The starting design was a 125-residue nanobody directed at an S1 RNA-binding domain-containing protein from Nannocystis, and it had no well-defined placement on that target. All structures and binding effects described here were computed rather than measured, and could be mistaken.

The target sequence was: MSEDTSLSVARADLIGERVLARVTRVEHYGLYLRHEDIAILVLIPDVSLEPIDLRARYRVGDEVEVRIVRYVAEHGLFKGSLVA

The starting nanobody was: QVQLVESGGGSVQAGGSLRLSCAASGKTSRIKLFGWFRQAPGKEREGVAALLKSNGFAYYADSVKGRFTVSLDNAKNTVYLQMNSLKPEDTALYYCAAFPRSSSSSYDGDDQDYWGQGTQVTVSA

Predicted complex (target, then binder):
Amino acid sequence: MSEDTSLSVARADLIGERVLARVTRVEHYGLYLRHEDIAILVLIPDVSLEPIDLRARYRVGDEVEVRIVRYVAEHGLFKGSLVA
Amino acid sequence: QVQLVESGGGSVQAGGSLRLSCAASGKTSRIKLFGWFRQAPGKEREGVAALLKSNGFAYYADSVKGRFTVSLDNAKNTVYLQMNSLKPEDTALYYCAAFPRSSSSSYDGDDQDYWGQGTQVTVSA
Repeated sequence: MSEDTSLSVARADLIGERVLARVTRVEHYGLYLRHEDIAILVLIPDVSLEPIDLRARYRVGDEVEVRIVRYVAEHGLFKGSLVA
Repeated sequence: QVQLVESGGGSVQAGGSLRLSCAASGKTSRIKLFGWFRQAPGKEREGVAALLKSNGFAYYADSVKGRFTVSLDNAKNTVYLQMNSLKPEDTALYYCAAFPRSSSSSYDGDDQDYWGQGTQVTVSA
């Protein structure tokens, strides 16, 4: 499936890839990450298969490897996974 | 497909309580996380509370911790947000959301996020 718009075409090449991203914000429900110019959100079910306290485990500035899963145009960000 | 319908919003004075409901229907078996989000006029949408469907473990924004409680009634497929000690800062449109696990093999819509239409909460001083 293609996410063919001129703004997202080069970024769509990241879907399926693992990238190194930096934590920009730690929320109770998920991690916000940045890789170059893209923002990535990883929700708790995609951080760990076990219950986890994100605020005890992660800090802004931490680097994590994340798989880019899909683009969510409504929010201008990608969804990612640490468990896939 | 999953449909989410919120209810329970309204107007209340500071210090009061409200209970929001979010009835989930459709194919809910792939949903792993329920969440409550809110958006005040001119502000970004923010997460308020979340609940893992598998075990009921709950997560809260710092601004509501100790005042709000999220819960799930599995028999009714309904997620609740009990809001106590309400403040004018809690005034917002509150959204229920449901999230499946993201999957690299699923580009067919089984992994999409679901959002309700929102219910208004207004807290007067």

Residues were numbered sequentially along each chain, not by an antibody scheme. Every edit was made to the binder, and each mutant was compared with the reference, the best design up to that point.

Following Y to Q at position 59 in CDR2 and D to E at position 113 in CDR3, the binder was predicted to bind less tightly. An aromatic ring gave way to an amide and an acid was lengthened, but neither design had a reliable pose to explain the loss.

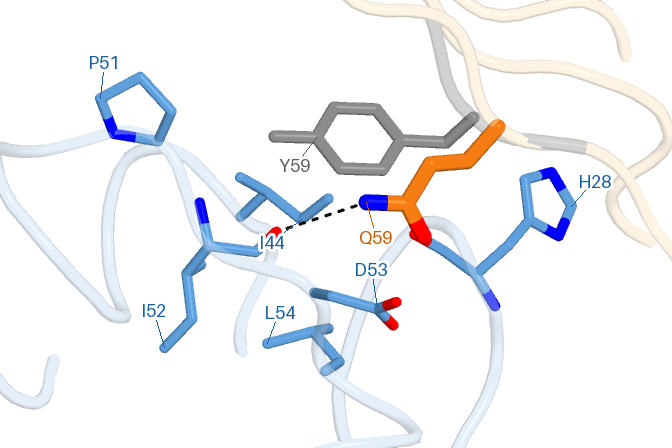
Y to Q at position 59 near target H28, I44 and I52, with the old side chain gray, the new one orange and target residues blue. Throughout, dashed lines are the polar contacts of just the one model drawn; the description keeps to bonds found in a majority of the models.

The mutant carrying Q to T at position 112 and D to L at position 113 underperformed the reference in predicted binding. These edits shortened a polar side chain and removed a negative charge from CDR3. The binder's placement remained uncertain.

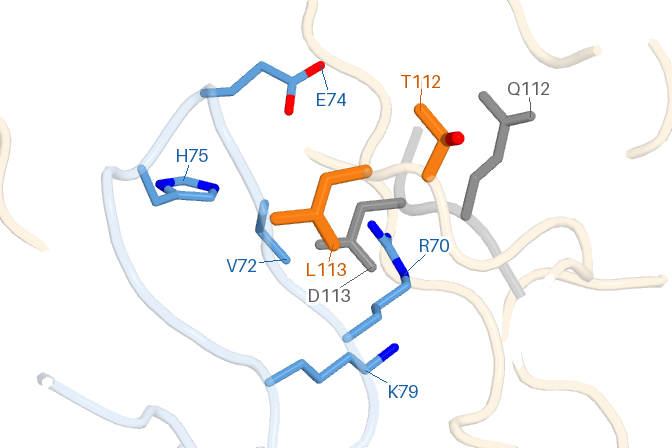
Q to T at position 112 and D to L at position 113, with target R70, H75 and K79.

With F to E at position 99 and Q to T at position 112, both in CDR3, modelled binding weakened. Replacing a hydrophobic ring with a charge was the larger chemical change, although without a pose neither edit could be blamed alone.

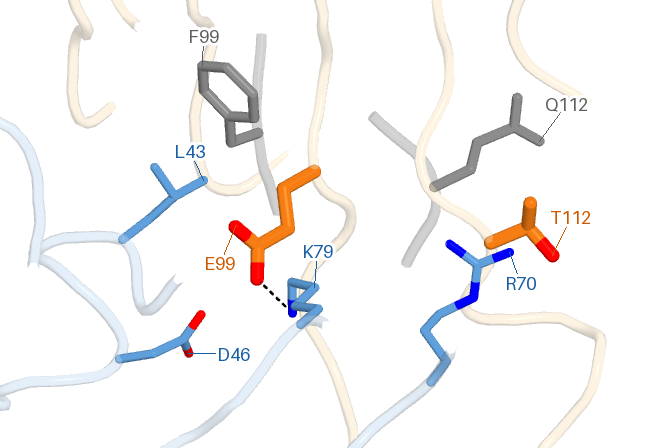
F to E at position 99 and Q to T at position 112, with target L43, D46, R70 and K79.

The mutant with Y to R at position 59 and Y to K at position 107 showed reduced predicted binding. Tyrosines in CDR2 and CDR3 became flexible, positively charged residues, and no definite interface emerged.

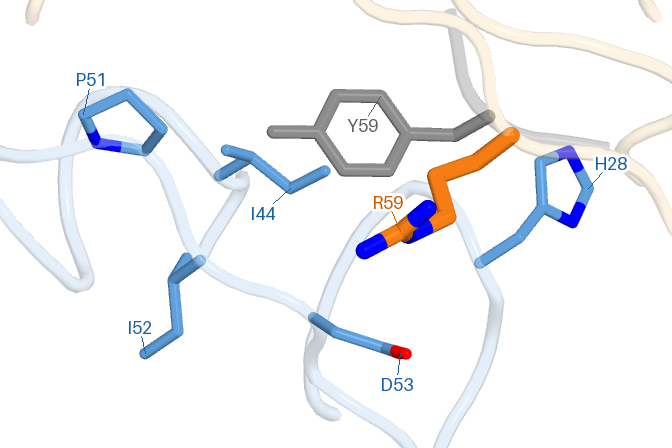
Y to R at position 59, with target H28, I44 and I52.

After L to I at position 33 in CDR1 and D to Q at position 111 in CDR3, the binder was expected to hold the target less tightly. One edit moved a hydrophobic branch and the other neutralized an acid. There were no dependable contacts to account for the result.

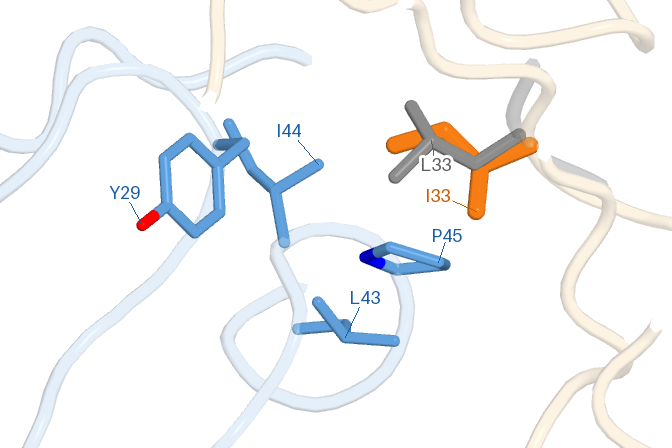
L to I at position 33, with target Y29, L43 and P45.

Carrying S to N at position 102 and S to R at position 104, the binder roughly matched the reference in predicted binding. Larger polar side chains in this serine-rich stretch of CDR3 left the pose unresolved.

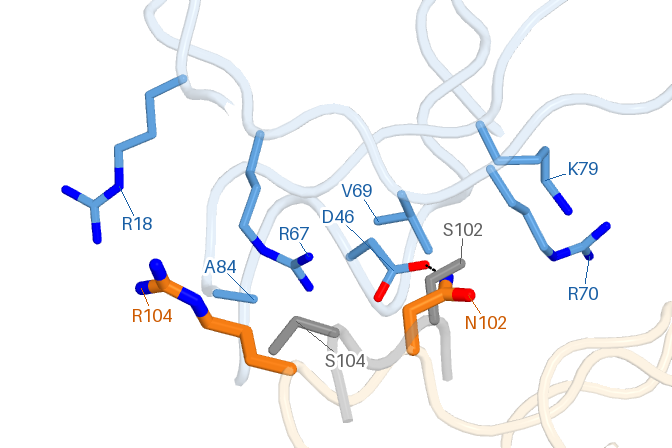
S to N at position 102 and S to R at position 104, with target D46, R67 and V69.

With Y to H at position 59 and D to F at position 111, computed binding weakened. Histidine kept a ring, though a smaller one, while phenylalanine replaced a charge with hydrophobic bulk. Again no pose was available to explain the outcome.

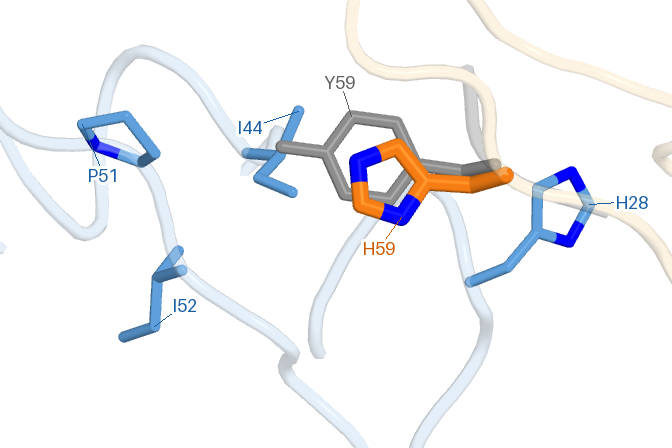
Y to H at position 59, with target H28, I44, P51 and I52.

The mutant with S to M at position 102 and S to N at position 106 showed improved predicted binding and became the reference. The binder now adopted a credible pose. M102 made a backbone hydrogen bond to target D46 and packed against target D46, V69 and K79, whereas N106 made no persistent contact. Methionine's long, flexible, nonpolar side chain plausibly suited valine and the aliphatic stem of lysine, although the two edits were not separated.

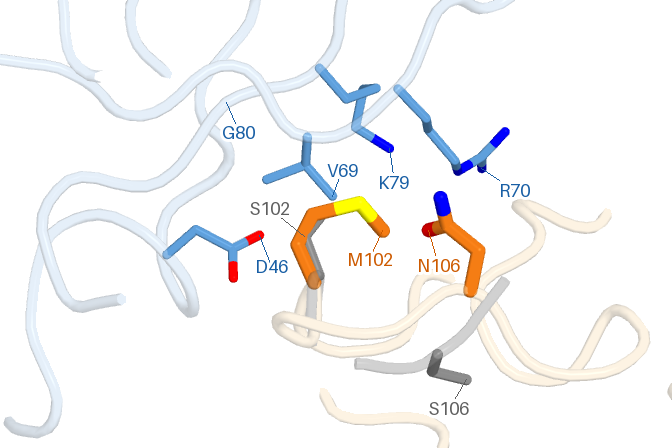
S to M at position 102 and S to N at position 106, with target D46, V69 and K79.

Following M to T at position 102 and D to L at position 113, the binder was predicted to bind far less tightly, and its placement became uncertain. Threonine lacked methionine's reach toward target V69 and K79. Leucine could not form the salt bridges that D113 had made with target R70 and K79. Either change could have contributed.

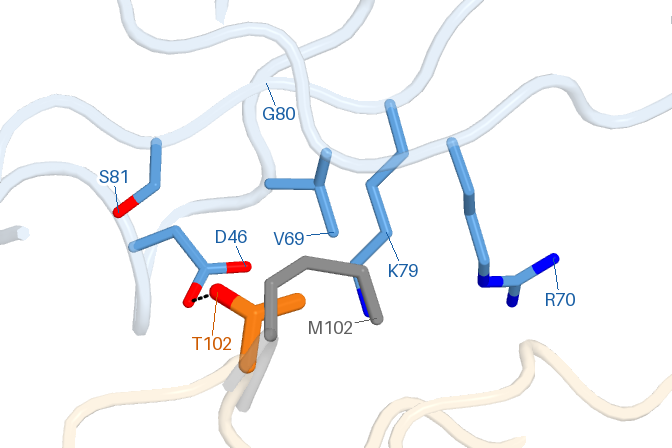
M to T at position 102, with target D46, V69, R70 and K79.

The mutant carrying F to M at position 99 and S to I at position 103 fell far short of the reference in predicted binding. F99 had rested against target L43, and the backbone of S103 had hydrogen-bonded to target R67, but the mutant had no reliable pose. Methionine may have been a poor substitute for the flat ring, or the branched isoleucine may have disturbed the loop.

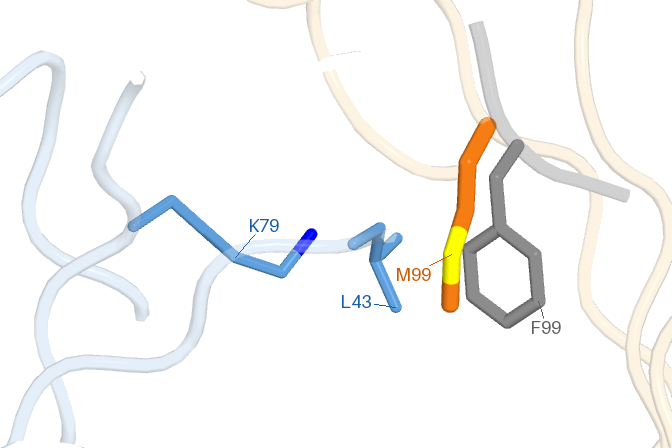
F to M at position 99, with target L43 and K79.

With M to T at position 102 and N to D at position 106, modelled binding weakened sharply and the pose was lost. Since N106 had made no lasting contact, losing the packing of M102 on target D46, V69 and K79 was the simpler explanation, though the added charge could also have mattered.

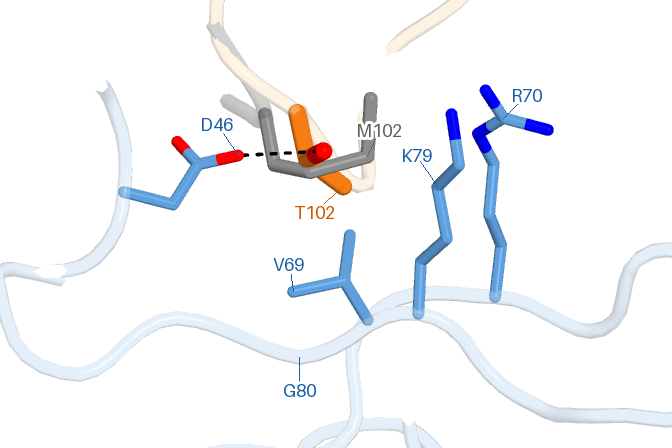
M to T at position 102, with target D46, V69 and K79.

The mutant with R to L at position 101 and M to Y at position 102 showed greatly reduced predicted binding and no settled pose. R101 had hydrogen-bonded to the backbone of target P45 and packed on target L49, and leucine's side chain could not supply that bond. The rigid tyrosine may also have fitted badly where methionine had lain against target V69.

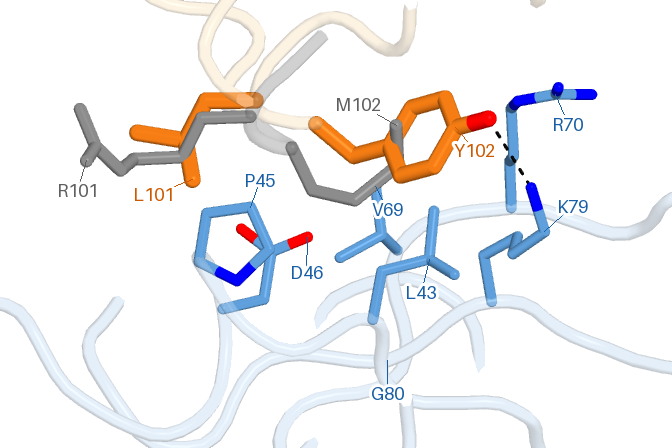
R to L at position 101 and M to Y at position 102, with target P45, D46 and V69.

Following F to V at position 57 in CDR2 and Y to D at position 107 in CDR3, the binder was predicted to bind more tightly, and both edits were carried forward. F57 had packed on target P51, which V57 only grazed, and neither residue at position 107 made stable contact. Elsewhere, binder L52 shifted from target P51 to I44, and M102 gained packing on target R70. The edited residues' own contacts did not explain the gain, which may have come from a reseating of the loops.

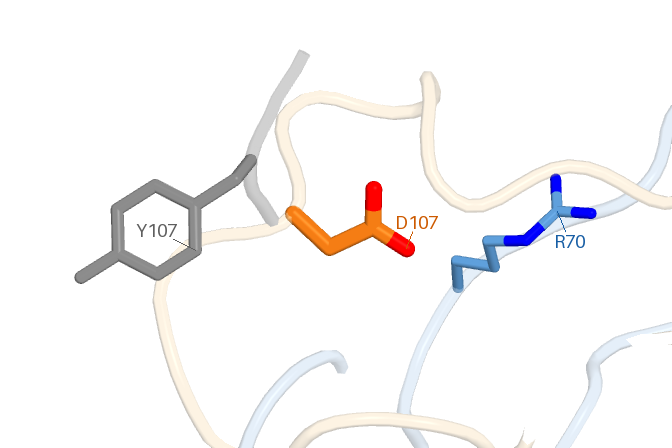
Y to D at position 107 beside target R70, with the old binder laid onto the new pose.

Carrying M to S at position 102 and D to Y at position 107, both reversions, the binder greatly underperformed the reference in predicted binding. S102 kept the backbone bond to target D46, added another hydrogen bond to it and still touched target V69, but lost the packing on target D46, R70 and K79. Position 107 remained without lasting contact. This suggested that an extra hydrogen bond could not replace methionine's broad packing, although the restored tyrosine may have shared responsibility.

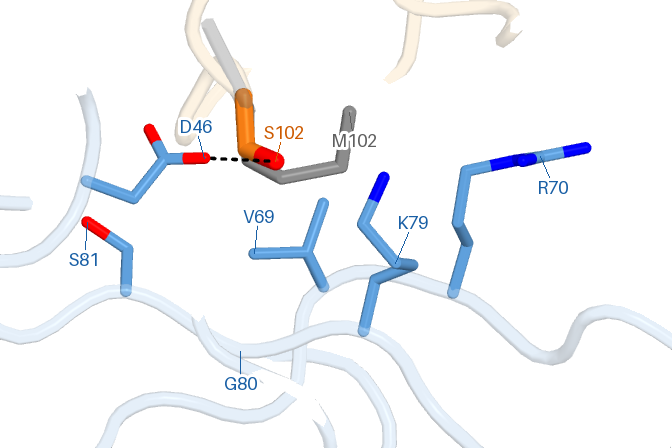
M to S at position 102, with target D46, V69, R70 and K79.

With S to E at position 104 and G to P at position 109, both in CDR3, computed binding improved greatly, and this mutant became the reference. E104 brushed target R67 and A84 where serine had made no stable contact, while P109 gave up glycine's slight contact with target R70. Binder L52 regained packing on target P51, R101 packed on target L49, and the backbone of S103 bonded to target R67. Proline may have stiffened the loop in a favorable shape, and glutamate may have complemented the nearby arginine, but their contributions were not resolved.

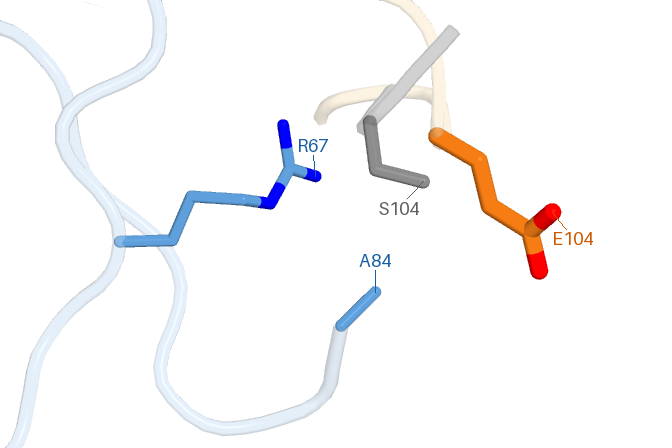
S to E at position 104, with target R67 and A84.

The mutant with K to M at position 32 in CDR1 and S to F at position 105 in CDR3 showed reduced predicted binding. M32 packed on target P45 as lysine had, but F105 lost serine's light contact with target R67 and V69. Binder L52 moved from target P51 to P45, and R101 lost its packing on target P45. These shifts apparently outweighed the relief of a like-charge approach between binder K65 and target R55.

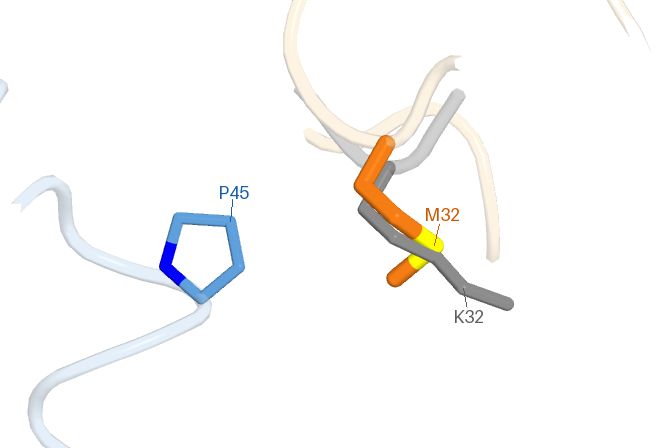
K to M at position 32, with target P45.

The best design overall therefore combined V57, M102, E104, N106, D107 and P109. It had a well-defined modelled interface and was predicted to bind far better than the starting nanobody.

Its sequence was: QVQLVESGGGSVQAGGSLRLSCAASGKTSRIKLFGWFRQAPGKEREGVAALLKSNGVAYYADSVKGRFTVSLDNAKNTVYLQMNSLKPEDTALYYCAAFPRMSESNDDPDDQDYWGQGTQVTVSA

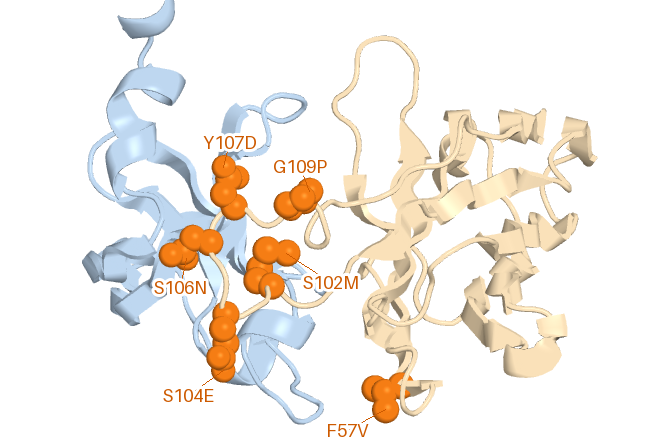
The whole final complex, with the target pale blue, the binder pale orange and the side chains that differ from the start as orange spheres.

Taken together, the predictions favored a CDR3 lying along the target strand from R67 to R70, with a long, flexible, nonpolar side chain at position 102 against target D46 and V69. In the final model, the S103 backbone and N106 hydrogen-bonded to target R67, D107 paired backbone to backbone with target V69, and both N106 and D107 packed on target I15.

Around this core, the models favored aromatic side chains at binder F99 on target L43, Y59 on target H28 and I44, and framework F37 and W115 on target Y29 and H75. Aliphatic surfaces mattered too, with binder K32, L33 and R101 covering target P45, and L52 meeting target P51. Acids at binder positions 62 and 113 formed salt bridges with target R55 and K79, respectively.

Because edits always came in pairs, individual preferences remained inferences. The predictions favored keeping E104 and P109 together, and likewise V57 and D107. They argued against replacing M102 with a short polar or bulky aromatic residue, removing the rings at positions 59 and 99, or giving up R101 or D113.